Q: Which residue stands out at this site on the malonate decarboxylase acyl carrier protein of Pseudomonas fluorescens?

A: An arginine on a target helix, which meets acidic, polar and aromatic side chains of a 94-residue minibinder. Every structure and effect here is predicted, and none comes from binding measurements.

Q: The target sequence is: METLSFEFPAGQPGRGRALVGCVGSGDLEVLLEPGQPGKLSIQVQTSVNGSASRWQHLFERLFDGQTPPALLIDIHDFGATPGVVRLRLEQGFEEIGHD

The starting binder is: LSREERRKRLFRTILKAFRRLYRFIAKIGGGDKDVENLIDEVENVINDEGSSKKLDVRWMKRLYRALKKKAKKAGDLETAEEFDEIYDDFLARL

Predicted complex (target, then binder):
């Protein structure tokens, strides 16, 4: 297991906490909590070693042209594909109610 | 949640992801009125707004195929692969 950290510009904090996804092969668990205004902080625990650049690229694609809520995001990854990661994050963002 | 409500929620989640990726590929390869109309029609069916049509998996299959084709035509194979991964997850959870 590697632990990776990422930061991105963000807007106003989300409200409340959300837990989405599940522990299982090809999935991920995502915990979202309010962060400091202007900053989205993501911590990834992954079973796939040497994947830092892959995660950075995925997040860059995900946030391209958008300003996400200010959150603390903890990801526990069990080998999820980029599409599955996107789905769990979108679900989490919706549960936080950022708009 | 009732079975029907969980099904609608699943379809809405998938549609949101597809719509976001569509905007990404439209920046690269331009807009596509047929794809945009299909997105809107799927949304109307999900929300039961002015549609006599039944919500079923074939709506999502049509949209997935159209989006994948658009991504390939734009030369965005990474996005085409994400459409596959999203659709596979949808089928597994359906």

Does binding get worse or better with the binder mutations Arg20→Asn/Phe24→Asn?

A: Most likely neither, by prediction, so the start remains the running best. On helix 1, Asn20 trades a salt bridge with target Glu90 and a hydrogen bond to Gln66 for hydrogen bonds to target Arg86 and the Leu62 backbone. Asn24 only grazes target Arg61 and Asp64, where phenylalanine packs. Gains and losses may cancel.

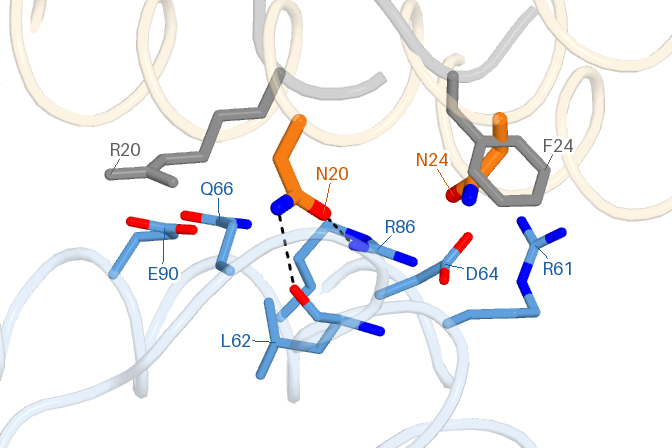
Arg20→Asn/Phe24→Asn, with old side chains gray, new ones orange, and target residues, including Arg61, Leu62, Arg86 and Glu90, blue. Throughout, dashed lines are the polar contacts of just the one model drawn; only those that persist from model to model count as bonds in the text.

Q: Would Thr79→Ser make a stronger or a weaker candidate?

A: Weaker, the prediction suggests. Either side chain on helix 4 hydrogen-bonds to target Arg61. Binder Ile86 loses touch with target Leu87, but other contacts form, so the cause is unclear.

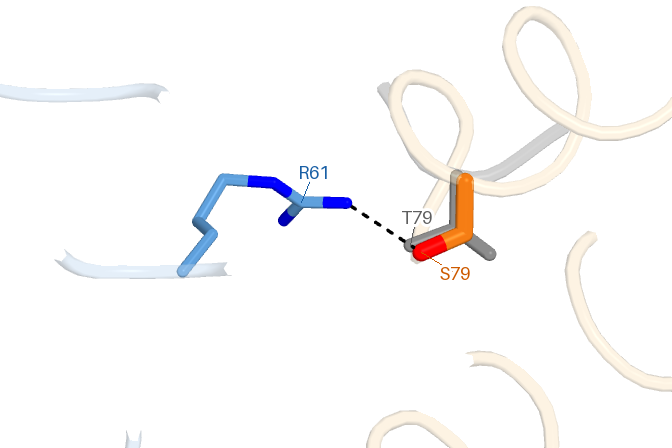
Thr79→Ser beside target Arg61.

Q: How would Arg20→Asn/Leu21→Ile/Asp89→Ala change engagement with the target?

A: It weakens predicted engagement. Asn20 makes the same trade as before, and Ile21, like leucine, rests against target Arg86. On helix 4, Ala89 gives up the salt bridge to target Arg88 and most packing on Leu87, a plausible cost that this design doesn't isolate.

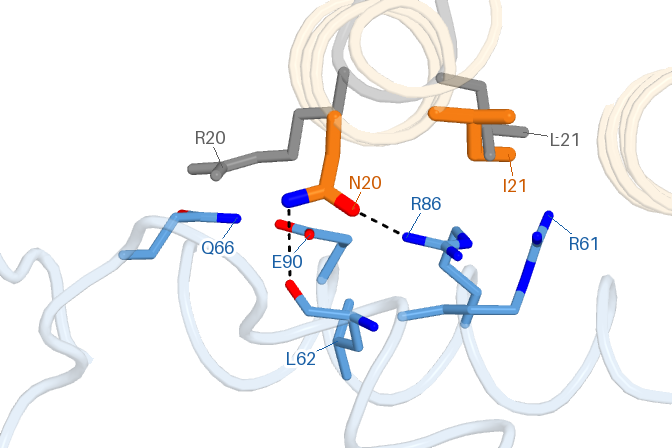
Arg20→Asn/Leu21→Ile near target Leu62, Arg86 and Glu90.

Q: Is binding worse or better with Glu82→Tyr?

A: Far worse, by prediction, and no reliable binding arrangement emerges. Binder Glu82, on helix 4, forms salt bridges with target Arg61 and Arg86 and lies against Pro82. A bulky, neutral ring presumably cannot replace an acid between those positive charges.

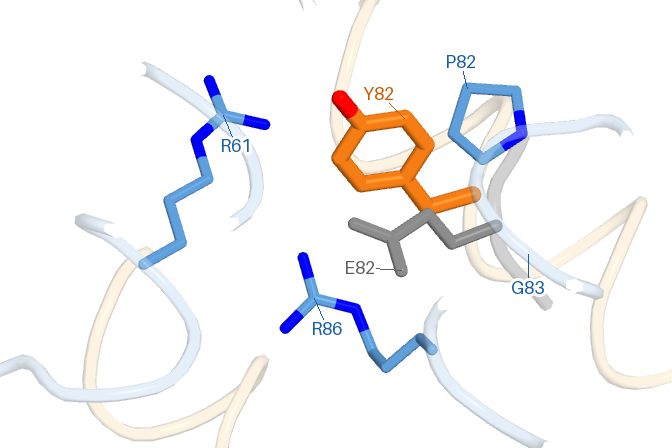
Glu82→Tyr with target Arg61, Pro82, Gly83 and Arg86.

Q: Would Ala17→Ile/Arg23→Asn/Ile86→Ser be a stronger or a weaker candidate?

A: Probably weaker, though the prediction leaves doubt. On helix 1, Ile17 packs against target Leu87 and Glu90, where alanine only brushes Leu87, and position 23 has no steady partner either way. Ser86 swaps packing on target Gly83 and Leu87 for a hydrogen bond to Thr81. The binder also shifts, making blame hard to assign.

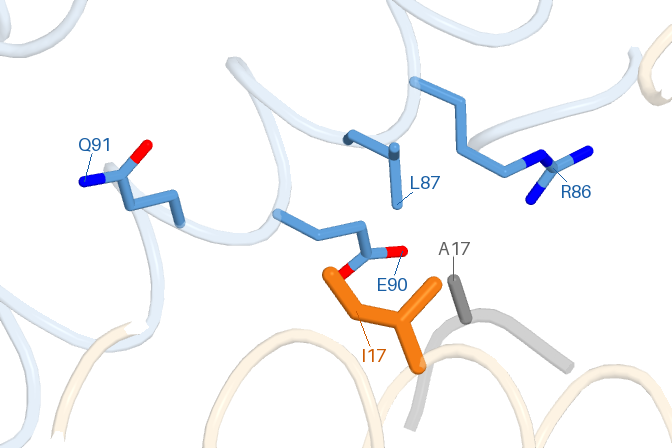
Ala17→Ile among target Arg86, Leu87, Glu90 and Gln91.

Q: What would Phe83→Leu do to engagement?

A: It strengthens predicted engagement, and this design becomes the running best. Neither side chain at this helix 4 position makes lasting contact with the target, so contacts don't explain the gain. Packing within the binder might be involved.

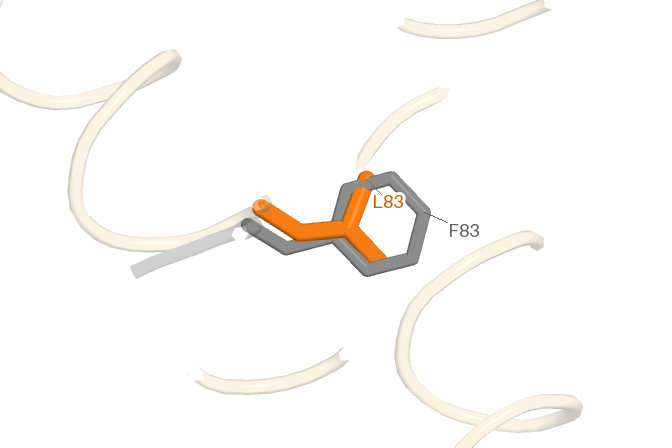
Phe83→Leu, with no target residue near enough to draw.

Q: With Leu83 carried forward, does Ala17→Trp/Arg20→Trp/Glu85→Ser make binding worse or better?

A: Far worse, according to the prediction, which cannot place the binder confidently. In the running best, Ala17 sits against target Arg86, Arg20 pairs with target Glu90, and Glu85 hydrogen-bonds to the target's Gly83 backbone. The tryptophans may crowd the interface, while serine may fall short.

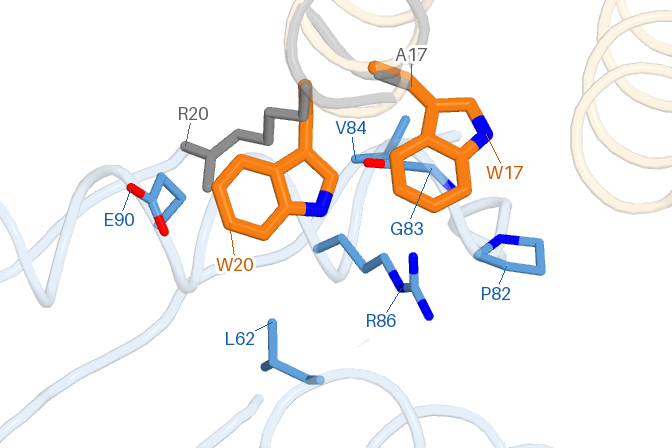
Arg20→Trp/Ala17→Trp near target Leu62, Arg86 and Glu90, with the old binder laid onto the new pose.

Q: Is Arg12→Thr/Leu21→Asp/Thr79→Arg a stronger or a weaker candidate?

A: Much weaker, it seems, with no dependable complex predicted. Binder Arg12 only skims target Glu94, so the other mutations look more suspect. Aspartate removes the hydrophobic side chain lying on target Arg86, and Arg79 puts positive charge where threonine hydrogen-bonds to target Arg61.

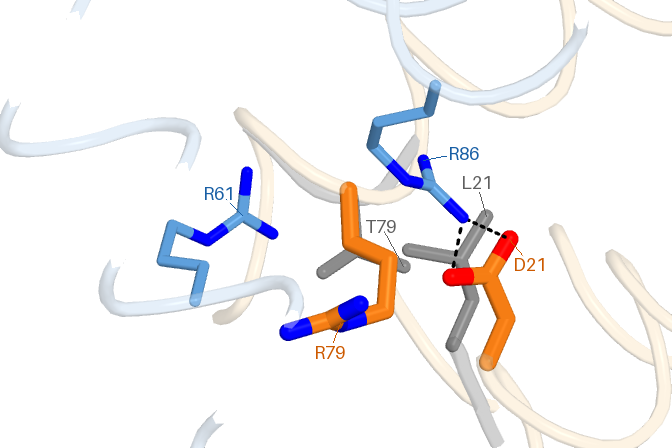
Thr79→Arg/Leu21→Asp beside target Arg61 and Arg86.

Q: How would Ile14→Val/Arg20→Asn/Arg93→Gln alter engagement?

A: It greatly strengthens predicted engagement, and all three mutations join the running best. Val14 keeps isoleucine's packing on target Leu87, and Asn20 replaces the salt bridge to target Glu90 with a hydrogen bond. On helix 4, Gln93 preserves a hydrogen bond to target Gln91 while removing a positive charge near target Arg88. Relief of that repulsion is a reasonable explanation, although no design isolates it.

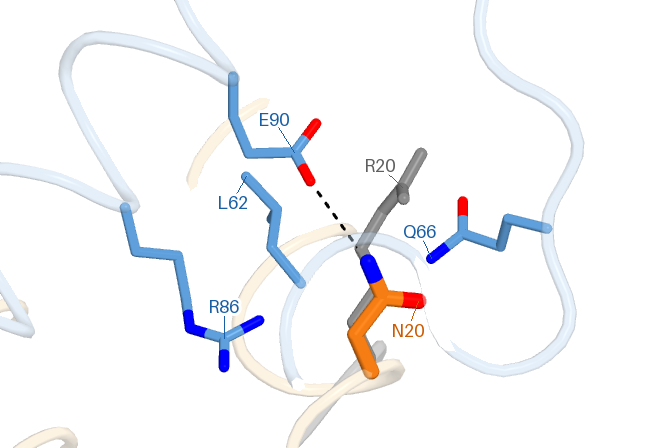
Arg20→Asn with target Leu62, Gln66, Arg86 and Glu90.

Q: Does binding get worse or better with Phe24→His/Glu85→Thr?

A: Much worse, as modelled. His24 still packs on target Arg61 and hydrogen-bonds to its backbone, but leaves Asp64. On helix 4, Thr85 lies against target Gly83 and Val84, losing glutamate's contact with Thr81 and hydrogen bond to the Gly83 backbone. Threonine may be too short for that job.

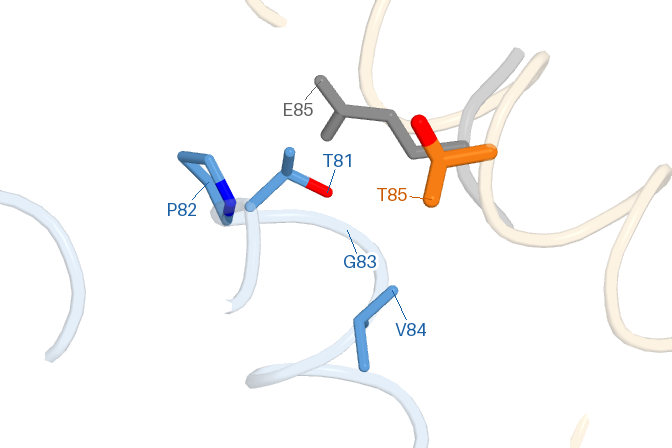
Glu85→Thr alongside target Thr81, Pro82, Gly83 and Val84.

Q: Would Phe24→Asn/Arg65→Lys/Asp89→Glu be stronger or weaker?

A: Neither; it is predicted to be about equivalent, and the running best stands. Asn24 sheds most of the ring's packing, and position 65, on helix 3, has no steady target contact before or after. Glu89 keeps the salt bridge to target Arg88, suggesting that either acid can serve.

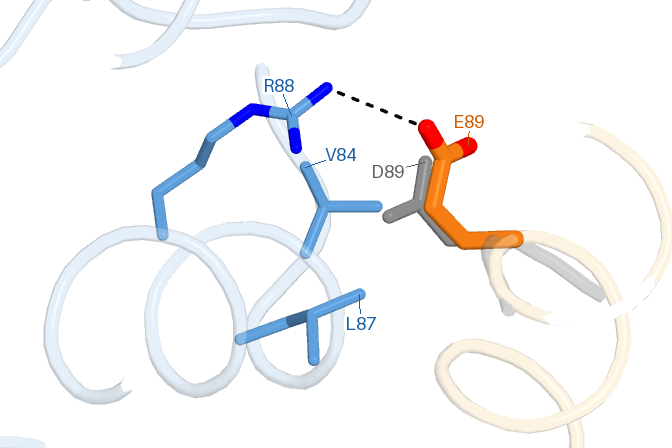
Asp89→Glu near target Val84, Leu87 and Arg88.

Q: How would Phe24→Asn/Tyr64→Arg/Ile86→Thr affect engagement?

A: It slightly strengthens computed engagement, giving a new running best. Isoleucine at 86 packs on target Gly83; threonine keeps that contact, hydrogen-bonds to the same residue's backbone and also touches Leu87. Its hydroxyl and methyl may suit this partly polar patch. Asn24 again makes only glancing contact, and neither residue at 64, on helix 3, steadily meets the target. The credit belongs to the set.

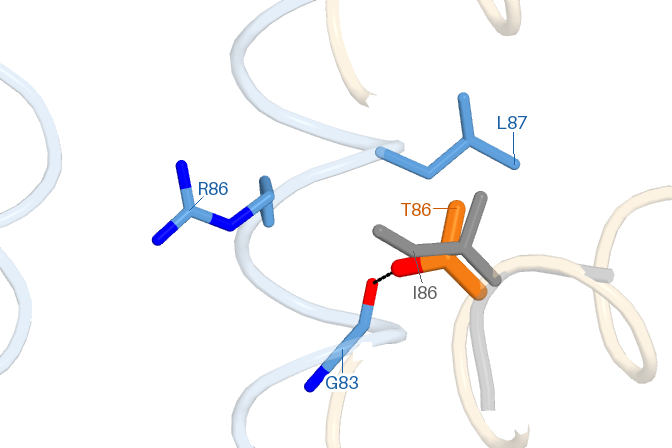
Ile86→Thr with target Gly83, Arg86 and Leu87.

Q: Is binding worse or better with Ala17→Val/Lys27→Arg?

A: Better, by prediction, and both mutations enter the running best. Alanine packs only on target Arg86, whereas valine also reaches Leu87 and Glu90. Farther along helix 1, Arg27 retains lysine's salt bridge to target Asp64 and adds packing there. Binder Asn24 now settles against target Arg61 and hydrogen-bonds to its backbone. Together these suggest a closer fit.

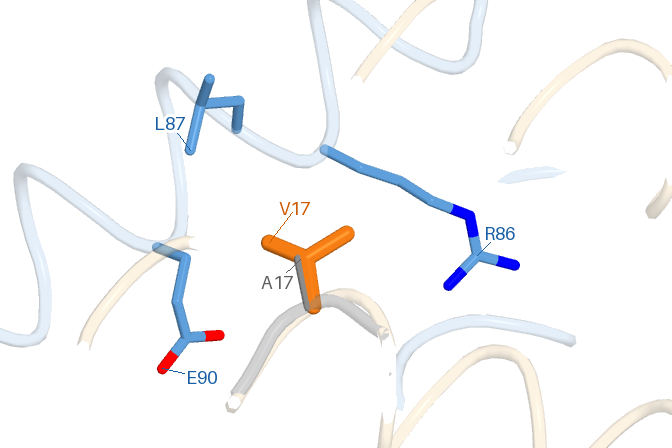
Ala17→Val beside target Arg86, Leu87 and Glu90.

Q: Would Asn20→Tyr/Thr86→Tyr/Asp89→Asn give a stronger or a weaker candidate?

A: A far weaker one is expected, and its placement on the target is uncertain. The tyrosines replace compact residues that hydrogen-bond to the target backbone at Leu62 and Gly83, where rings may not fit. Asn89 also lacks the charge that pairs with target Arg88.

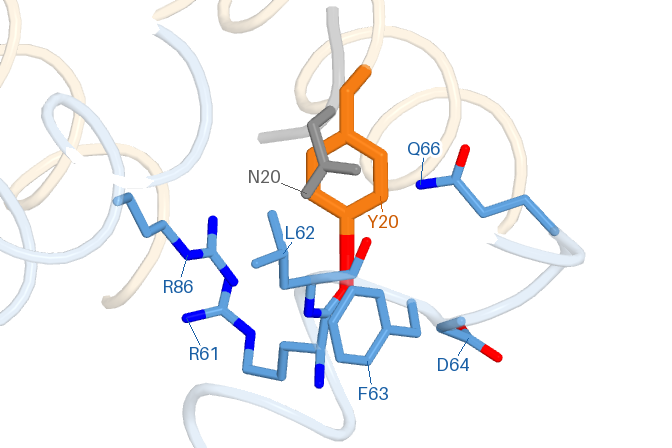
Asn20→Tyr amid target residues including Arg61, Leu62, Gln66 and Arg86.

Q: How would Arg12→Tyr/Val14→Trp/Leu21→Asp change engagement?

A: It sharply weakens predicted engagement. Tyr12 loses the salt bridge to target Glu94, and Trp14 extends beyond valine's contact with target Leu87 onto Gly83. The binder shifts, perhaps to accommodate that bulk. Asp21 exchanges packing on target Arg86 for a salt bridge, so a new charge pair is no guarantee of improvement.

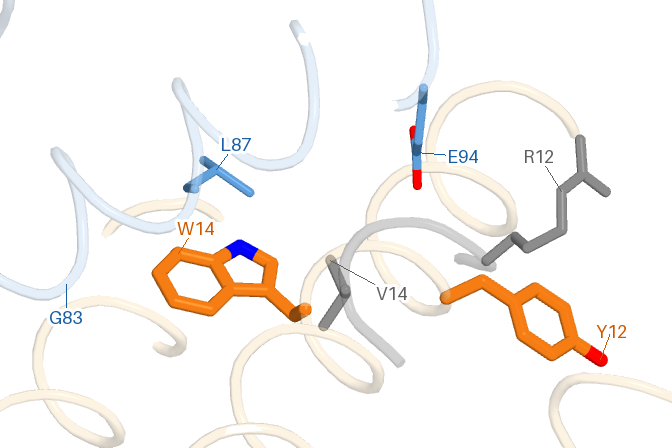
Val14→Trp/Arg12→Tyr with target Gly83, Leu87 and Glu94.

Q: Which design ranks best overall?

A: The one combining Ile14→Val/Ala17→Val/Arg20→Asn/Phe24→Asn/Lys27→Arg/Tyr64→Arg/Phe83→Leu/Ile86→Thr/Arg93→Gln, predicted to bind far better than the start. Its sequence is: LSREERRKRLFRTVLKVFRNLYRNIARIGGGDKDVENLIDEVENVINDEGSSKKLDVRWMKRLRRALKKKAKKAGDLETAEELDETYDDFLAQL

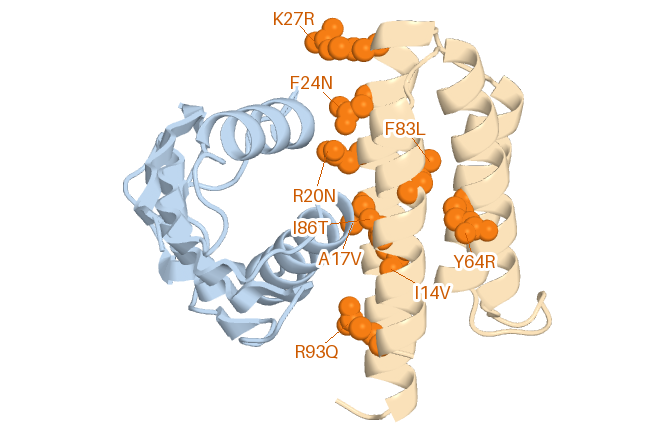
The whole final complex, with the target pale blue, the binder pale orange and side chains that differ from the start as orange spheres.

Q: What does this target want from a binder?

A: The predictions favor an interface carried by helices 1 and 4, with acids facing the target's arginines: binder Glu78 at Arg61, Glu82 between Arg61 and Arg86, and aspartate or glutamate at 89 beside Arg88. They also favor Glu85 and Thr86 hydrogen-bonding to the target's Gly83 backbone, threonine over serine at 79, neutral glutamine at 93, and leucine at 83 despite its lack of steady target contact.

On helix 1, the favored design lays modest hydrophobic side chains at 14, 17 and 21 over target Arg86 and Leu87. Asparagines at 20 and 24 reach the target backbone, while positive residues at 12 and 16 meet target Glu94 and one at 27 meets target Asp64.

The predictions argue against tyrosine at binder position 82. Large aromatics at 14, 17, 20 or 86, aspartate at 21, short side chains at 85 and losing the acid at 89 also look best avoided, though those warnings come only from combined mutations.